# Stepwise redesign of a minibinder against a DUF4406 domain-containing protein

The target is a DUF4406 domain-containing protein.

Target sequence: MKKAMIVQPMNGLGEGQILEARTKAVAELERRGYEVVDTYFKDGLVVPPKVVNVPLYYMSQSLGKMAECDAVYLCDGWENARGCKVERAAAVAYDLELIGYDLPCRGDAS

Starting binder sequence: GLTREEFLKAMDEIAKEIKKRSGDPEERRYYLRFAARFLVRFREGELTPEEFEAYVERLRKKYPNSDYVIERLKEIIEEYQ

Backbone model:
């Protein structure tokens, strides 16, 4: 079974907004036959004491989960969120399928 | 059913209660994902009584102390019927 993770904006959003977008993305991925790999790290990961850049540590854990995936689902607003832009760039660079709310066709990526 | 604004309010309220009452991060995340799935289905008019009981049974098996989450979700259904 193909696996996918969700790429969604978090910064500046309430819990309900985050979970609404996540729930809809999960439903769509399951409808398409994907297993969803969980990257919803609310209330956290145990961050090792030597880590000085905590947001970057969280990004590393998301990318680790992405390594388990065949696809990413891009939620609305991804193009304006720093973390989402990094995750999409990784997905493109490593040839993951892009699935999305409003996914542009990238002519330069072909 | 439930408007988007009512959904967002309900999720905010239940998230605060979950944070207050559960100390385990994995349990809190599970409750939040569960509540969101339930309320999105309810808002869309797609949640049947049989489906609701299946969600509840699954939650209880995984987290026996989840009754407060279940009760809050039932209150939301009753309020927005």
């Amino acid at each position: 079974m193909k696996k996918a993770m969700i790429v969604q904006p978090m910064n500046g959003l309430g819990e309900g907004q985050i979970l609404e977008a996540r729930t809809k993305a999960v439903a769509e991925l399951e409808r398409r036959g994907y297993e969803v790999v969980d990257t919803y790290f609310k209330d956290g990961l145990v961050v090792p004491p030597k880590v000085v850049n905590v947001p970057l540590y969280y990004m590393s854990q998301s990318l680790g989960k992405m390594a388990e995936c065949d696809a990413v689902y891009l939620c609305d607003g991804w193009e304006n969120a720093r973390g989402c832009k990094v995750e999409r760039a990784a997905a493109v660079a490593y040839d993951l399928e892009l699935i999305g709310y409003d996914l542009p066709c990238r002519g330069d990526a072909s | 059913g439930l408007t988007r604004e009512e959904f967002l309010k309900a999720m905010d309220e239940i998230a605060k209660e979950i944070k207050k009452r559960s100390g385990d991060p994995e349990e809190r995340r599970y409750y939040l994902r569960f509540a969101a799935r339930f309320l999105v289905r309810f808002r869309e008019g797609e949640l049947t009584p049989e489906e609701f009981e299946a969600y509840v049974e699954r939650l209880r098996k995984k987290y026996p102390n989840s009754d407060y989450v279940i009760e809050r979700l039932k209150e939301i259904i009753e309020e927005y019927q």

All structures and binding outcomes described here are computed predictions, not measurements.

## Step 1

Introducing alanine 15 to isoleucine and arginine 33 to glutamate leaves the binder's predicted grip about unchanged. On binder helix 2, Arg33 pairs with target Asp38 and packs on target Arg22 and Tyr40, despite sharing Arg22's charge. Glu33 trades these contacts for a salt bridge to Arg22, while Ile15, on helix 1, packs more fully against target Glu15. Gains and losses may cancel, and the starting design stays.

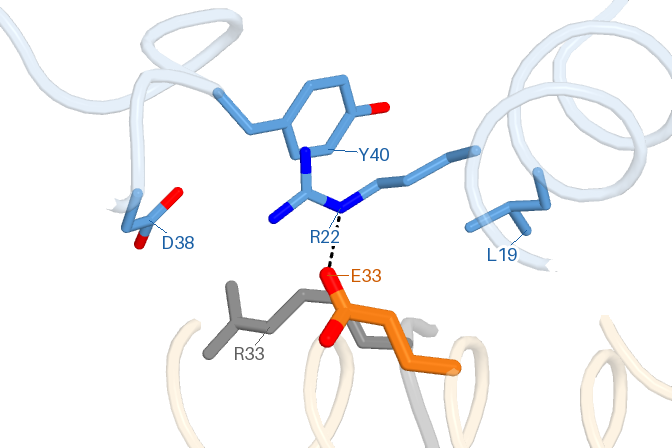
Arginine 33 to glutamate beside target Leu19, Arg22, Asp38 and Tyr40, with the old side chain gray, the new one orange and target residues blue. Throughout, dashed lines are the polar contacts of just the one model drawn; only those that persist from model to model count as bonds in the text.

## Step 2

The combined change of lysine 19 to arginine, arginine 33 to histidine, valine 40 to tyrosine and lysine 61 to arginine greatly helps predicted binding. On binder helix 1, Arg19 bridges target Glu15 and Asp43, where lysine had no steady partner. Binder His33 keeps arginine's packing and hydrogen-bonds to target Asp38 without placing a full positive charge beside target Arg22. On helix 2, the binder's larger Tyr40 extends valine's contact with target Thr23 to Lys24. Position 61, on helix 3, makes no steady contact with either side chain. No single replacement can be credited, and all four are carried forward.

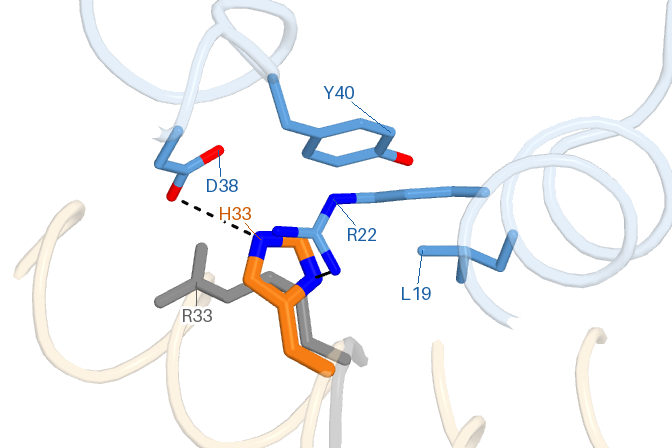
Arginine 33 to histidine beside target Leu19, Arg22, Asp38 and Tyr40.

## Step 3

The next variant carries arginine 41 to alanine and threonine 48 to serine, and its predicted binding is stronger than that of the best design so far. Neither binder position, in helix 2 and the following loop, touches the target steadily before or after, so contacts do not explain the gain. Both replacements are kept.

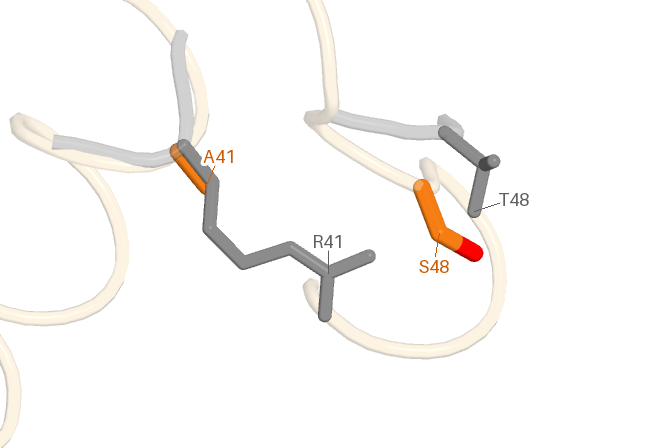
Arginine 41 to alanine and threonine 48 to serine, with no target residue near enough to draw.

## Step 4

With leucine 8 to glutamate and arginine 19 to leucine, the variant is predicted to be a much worse binder. The model cannot place it reliably. Binder Leu8, on helix 1, packs on target Gly16, Gln17 and Glu20, where another acid would probably be repelled, and leucine cannot reproduce the salt bridges of binder Arg19. Both replacements are dropped.

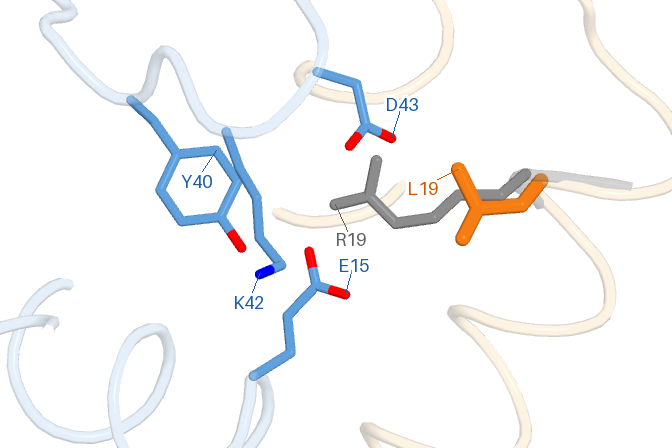
Arginine 19 to leucine, overlaid on the earlier design's pose, near target Glu15, Tyr40, Lys42 and Asp43.

## Step 5

Arginine 4 to serine renders the binder much less potent in the prediction. Near the start of helix 1, binder Arg4 both packs against target Glu20 and forms a salt bridge with it, whereas serine only grazes it. This lone replacement suggests that the site needs reach and positive charge, and Arg4 stays.

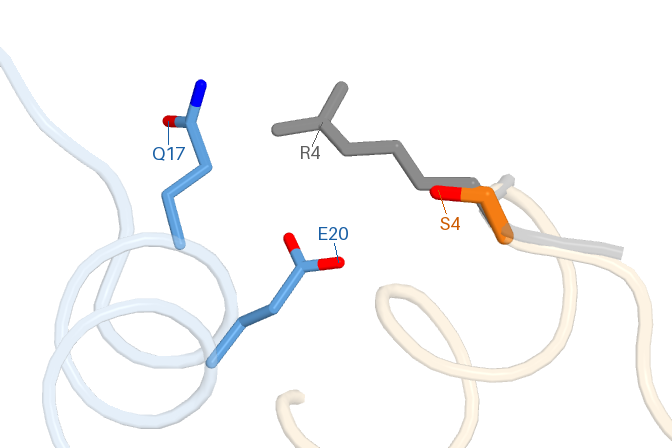
Arginine 4 to serine near target Gln17 and Glu20.

## Step 6

Grafting on arginine 19 to lysine, proline 25 to aspartate, arginine 28 to phenylalanine and leucine 32 to tyrosine sharply loosens the predicted grip. No dependable pose emerges. In the best design so far, binder Arg19 and Arg28 both pair with target Asp43, while Pro25 and Leu32, on helix 2, rest on target Gly44 and Leu19 respectively. An aspartate near Asp43 or a bulky ring against Leu19 could be unfavorable, but the effects cannot be separated. None is kept.

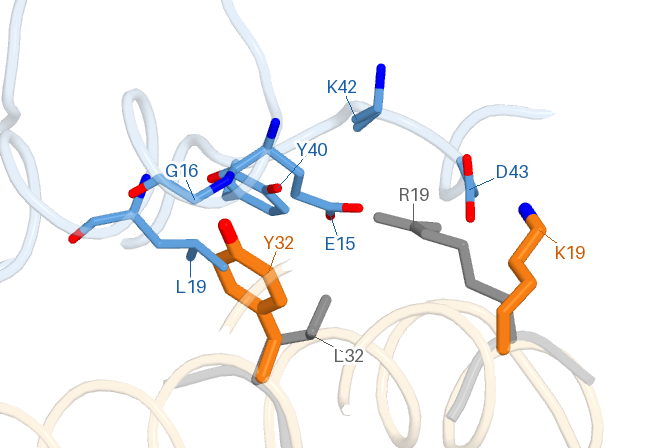
Arginine 19 to lysine and leucine 32 to tyrosine, overlaid on the earlier pose, near target Glu15, Gly16, Leu19, Tyr40, Lys42 and Asp43.

## Step 7

Changing arginine 4 to asparagine, arginine 19 to leucine, arginine 29 to glutamine and alanine 36 to valine badly hurts predicted binding. The binder's placement becomes uncertain. The lost arginines, including Arg29 on helix 2, served target Glu20, Glu15, Asp43 and Asp38, and neutral side chains cannot form those salt bridges. Valine also adds bulk where binder Ala36 brushes target Leu19 and Thr23. The set is discarded.

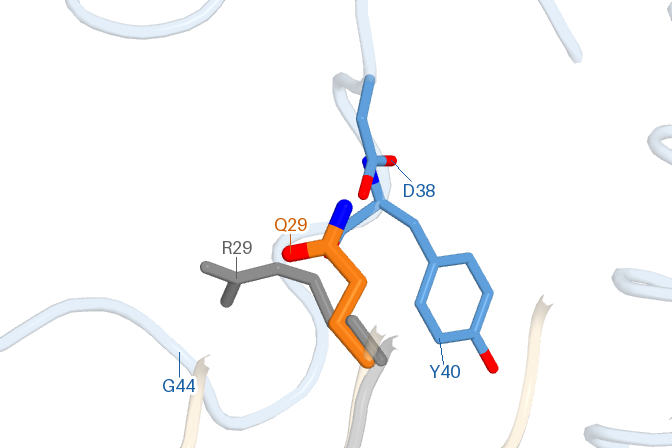
Arginine 29 to glutamine, overlaid on the earlier pose, near target Asp38, Tyr40 and Gly44.

## Step 8

This variant combines proline 25 to phenylalanine, arginine 29 to leucine, leucine 32 to isoleucine and arginine 37 to lysine, and its modelled binding is far weaker. All four lie on binder helix 2, and no trustworthy complex results. Leucine cannot pair with target Asp38, and lysine may not reach target Glu30 as arginine does. The other two alter side chains that fit against target Gly44 and Leu19. None is retained.

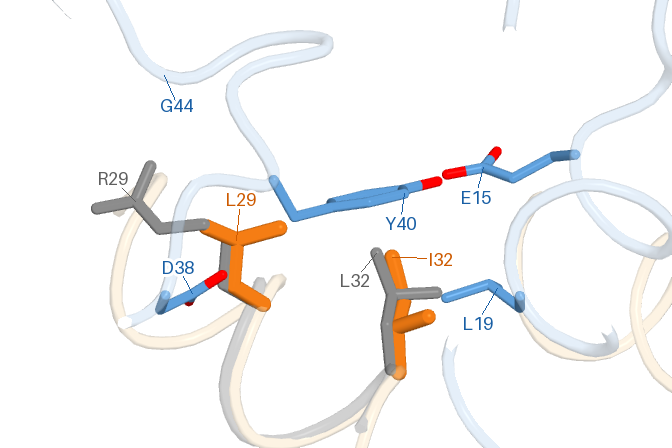
Arginine 29 to leucine and leucine 32 to isoleucine, overlaid on the earlier pose, near target Glu15, Leu19, Asp38, Tyr40 and Gly44.

## Step 9

With arginine 28 to isoleucine and histidine 33 to phenylalanine, the variant is predicted to bind about as well as the best design so far. Binder Ile28, on helix 2, gives up a salt bridge and a backbone hydrogen bond to target Asp43. Binder Phe33 packs on target Leu19, Arg22, Asp38 and Tyr40, but lacks histidine's hydrogen bonds to Arg22 and Asp38. The pair is not adopted.

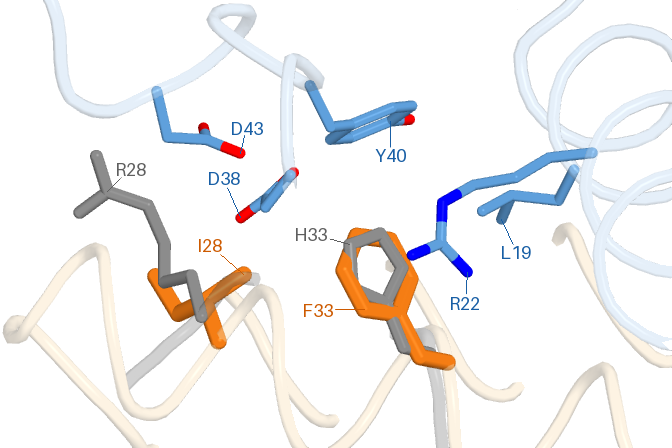
Histidine 33 to phenylalanine and arginine 28 to isoleucine near target Leu19, Arg22, Asp38, Tyr40 and Asp43.

## Step 10

Aspartate 12 to leucine with tyrosine 40 to leucine makes the binder far less potent in the model. Its position on the target is unresolved. Leucine cannot supply the hydrogen bond from binder Asp12, on helix 1, to the backbone of target Gly16. It also offers less surface than binder Tyr40 for covering target Thr23 and Lys24. Either loss could matter, and both replacements are dropped.

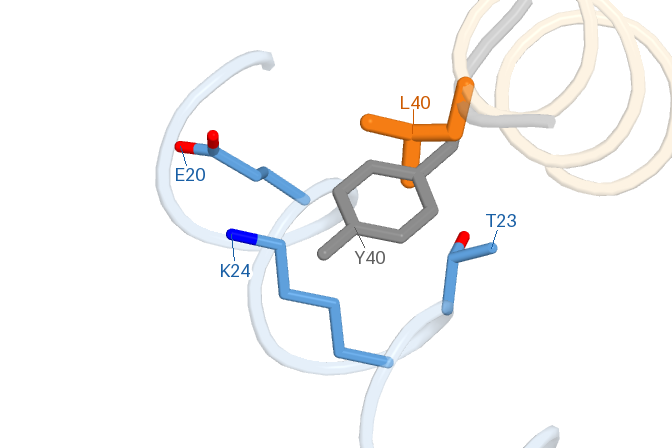
Binder tyrosine 40 to leucine near target Glu20, Thr23 and Lys24.

## Step 11

Introducing arginine 4 to tyrosine, leucine 8 to serine, methionine 11 to glycine and arginine 29 to asparagine greatly loosens the predicted grip. The model settles on no clear arrangement. The set removes the charges facing target Glu20 and Asp38, along with the nonpolar side chains that helix 1 lays on target Gly16, Gln17 and Leu19. Glycine may also destabilize that helix. Nothing is carried forward.

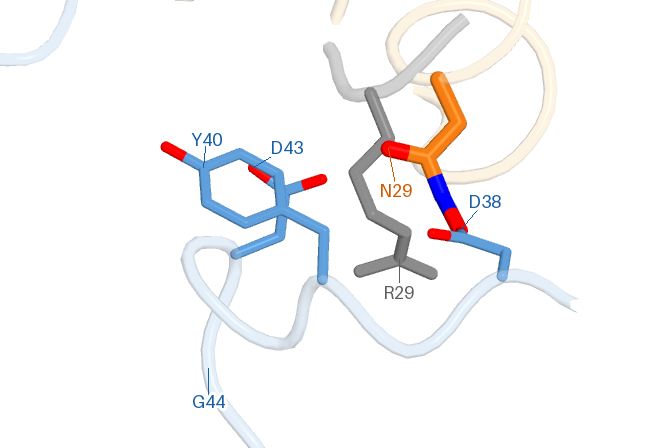
Arginine 29 to asparagine near target Asp38, Tyr40, Asp43 and Gly44.

## Step 12

The proline 25 to threonine change hurts predicted binding. Binder Pro25 packs on target Gly44, whereas threonine makes no steady contact, and a new hydrogen bond from binder Arg29 to the backbone of target Tyr40 does not compensate. Proline's compact ring probably suits both the exposed glycine and the start of helix 2. It stays.

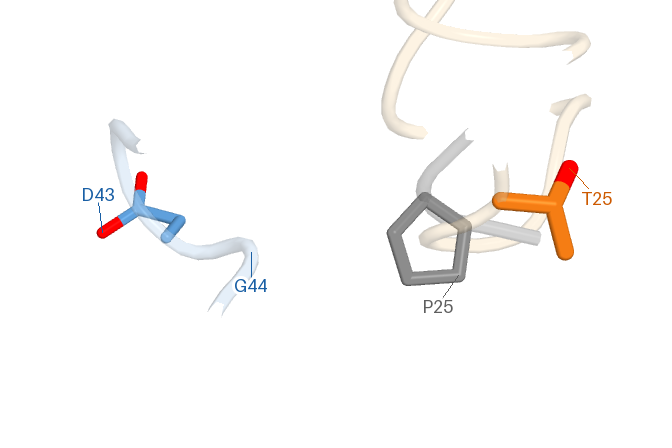
Proline 25 to threonine near target Asp43 and Gly44.

## Step 13

Here the variant carries aspartate 12 to glutamate and tyrosine 40 to lysine, and its computed binding is much weaker. No convincing pose is found. Glutamate keeps the charge but may be too long for the hydrogen bond to target Gly16, while lysine replaces a packing ring with a positive charge near target Lys24. The same two binder positions change as in step 10, so their roles remain entangled. Neither replacement is kept.

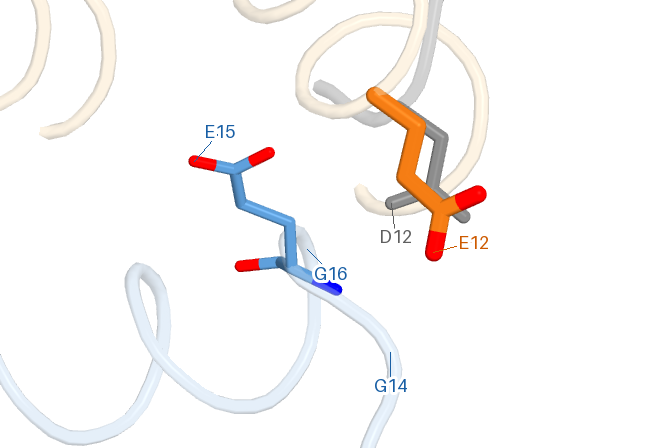
Aspartate 12 to glutamate near target Gly14, Glu15 and Gly16.

## Step 14

The arginine 29 to valine variant is predicted to be a worse binder than the best design so far. Valine still packs on target Tyr40 but loses the salt bridge to target Asp38, and binder Arg28 loses its hydrogen bond to the backbone of target Asp43. Packing alone appears insufficient here, so Arg29 stays.

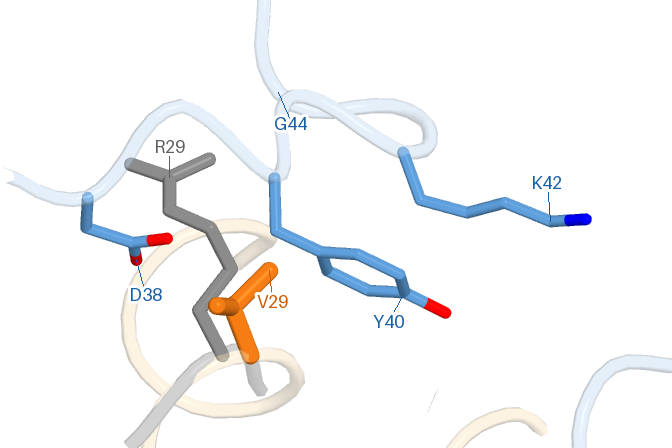
Arginine 29 to valine near target Asp38, Tyr40, Lys42 and Gly44.

## Step 15

Arginine 4 to tryptophan with proline 25 to alanine is expected to render the binder much less potent. The complex cannot be modelled with confidence. Tryptophan has size but no charge to offer target Glu20, and alanine lacks the ring that rests on target Gly44. The result agrees with steps 5 and 12, and both replacements are dropped.

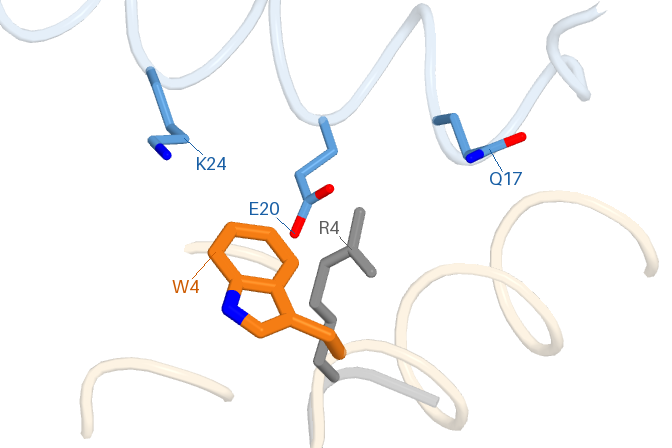
Arginine 4 to tryptophan, overlaid on the earlier pose, near target Gln17, Glu20 and Lys24.

## Step 16

Grafting on alanine 15 to tyrosine, arginine 29 to tryptophan, histidine 33 to lysine and alanine 36 to histidine severely loosens the predicted grip. No reliable binding mode remains. Rings replacing the binder's alanines may crowd target Glu15, Leu19 and Thr23. Tryptophan forfeits the salt bridge to target Asp38, and lysine returns a positive charge to the vicinity of target Arg22. The set is discarded.

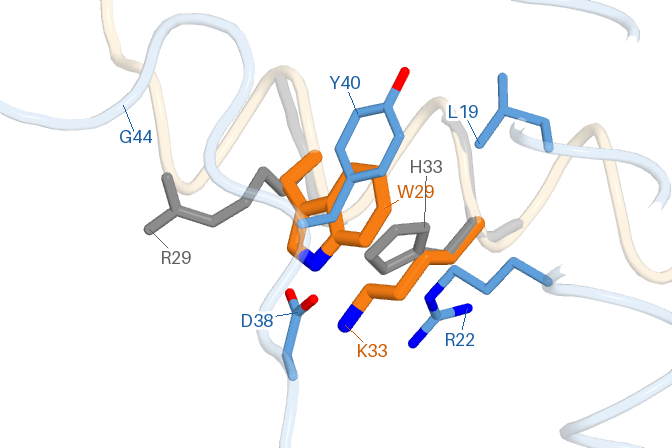
Arginine 29 to tryptophan and histidine 33 to lysine, overlaid on the earlier pose, near target Leu19, Arg22, Asp38, Tyr40 and Gly44.

## Step 17

The arginine 19 to asparagine change weakens predicted binding. Binder Asn19 hydrogen-bonds to target Glu15, but the salt bridges to Glu15 and Asp43 are gone. Spanning these two target acids seems to require arginine's length and broad charged tip, so Arg19 stays.

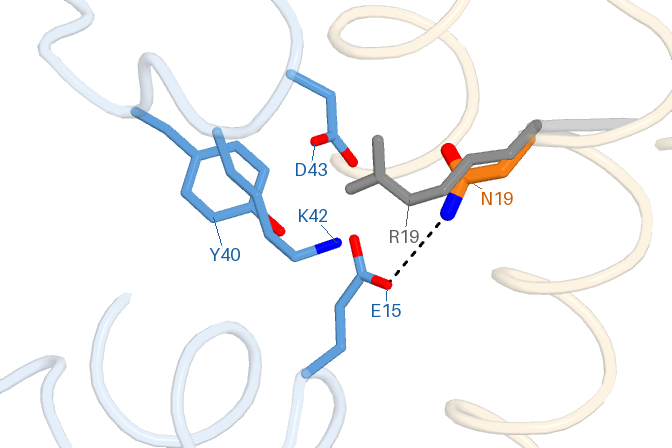
Arginine 19 to asparagine near target Glu15, Tyr40, Lys42 and Asp43.

## Step 18

This variant carries only arginine 28 to isoleucine, and its predicted binding is stronger than that of the best design so far. Binder Arg28's salt bridge and hydrogen bond to target Asp43 vanish with nothing in their place, so contacts do not explain the gain. Binder Arg19 may be partner enough for that acid. Step 9 differs only by Phe33 and shows no gain, which suggests that histidine suits position 33 better. Ile28 is carried forward.

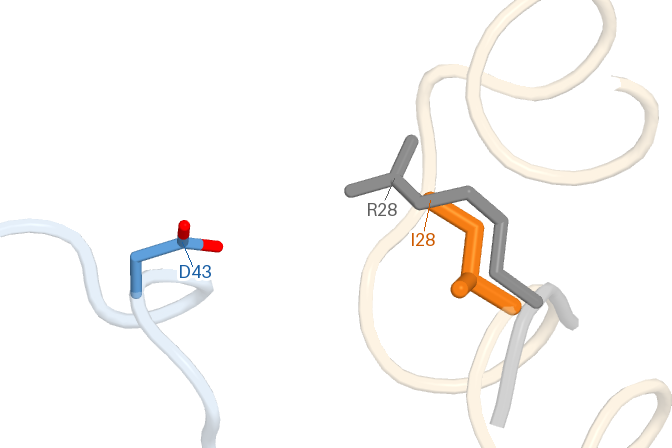
Arginine 28 to isoleucine near target Asp43.

## Step 19

The arginine 37 to valine variant is predicted to be a far worse binder. Binder Arg37 reaches from helix 2 to form a salt bridge with target Glu30, whereas the short, neutral valine only skims target Thr23. The size of the loss suggests that this ion pair is an important anchor, and Arg37 stays.

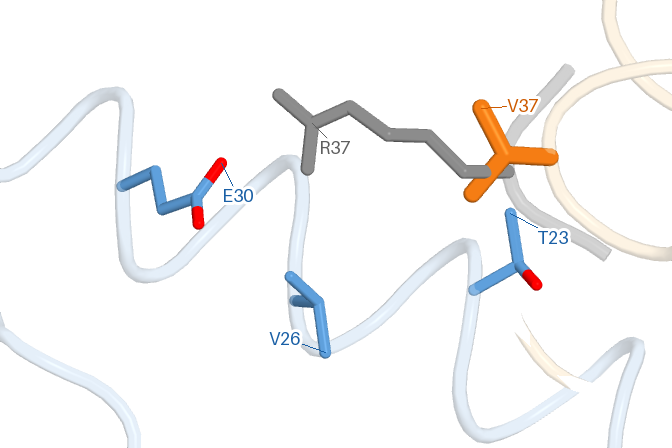
Arginine 37 to valine near target Thr23, Val26 and Glu30.

## The final design

The best design overall comes from step 18 and holds the replacements of steps 2, 3 and 18. It is predicted to bind far better than the starting design, through a confidently modelled interface.

Final binder sequence: GLTREEFLKAMDEIAKEIRKRSGDPEEIRYYLHFAARFLYAFREGELSPEEFEAYVERLRRKYPNSDYVIERLKEIIEEYQ

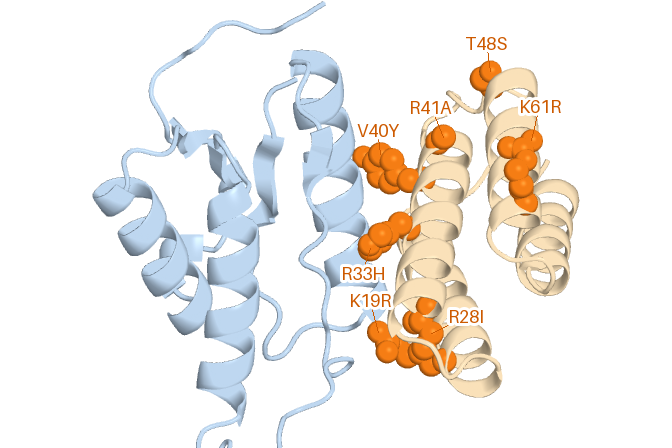
The whole final complex, with the target pale blue, the binder pale orange and side chains that differ from the start as orange spheres.

## What the target wants from a binder

The predictions favor arginines aimed at the target's acids. Binder Arg4, opposite target Glu20, and Arg37, opposite target Glu30, are the most costly to replace singly. Binder Arg19, between target Glu15 and Asp43, and Arg29, at target Asp38, also matter. Binder Arg43 pairs with target Glu20 too, but is untested. Not every salt bridge helps, since binder position 28 does better with isoleucine.

The predictions also favor histidine at binder position 33, where it can hydrogen-bond to both target Arg22 and Asp38, and proline at position 25, against target Gly44. Evidence for the remaining contacts comes only from grouped replacements. It supports keeping nonpolar Leu8, Met11 and Leu32 on the binder against the target helix around Gly16 and Leu19, binder Asp12 at the Gly16 backbone, and binder Tyr40 over target Thr23 and Lys24.

The main thing to avoid is neutralizing binder arginines 4, 19, 29 or 37. More tentatively, the predictions disfavor polar side chains at binder position 8, bulk at position 36, and like charges beside target Glu20, Arg22 or Lys24.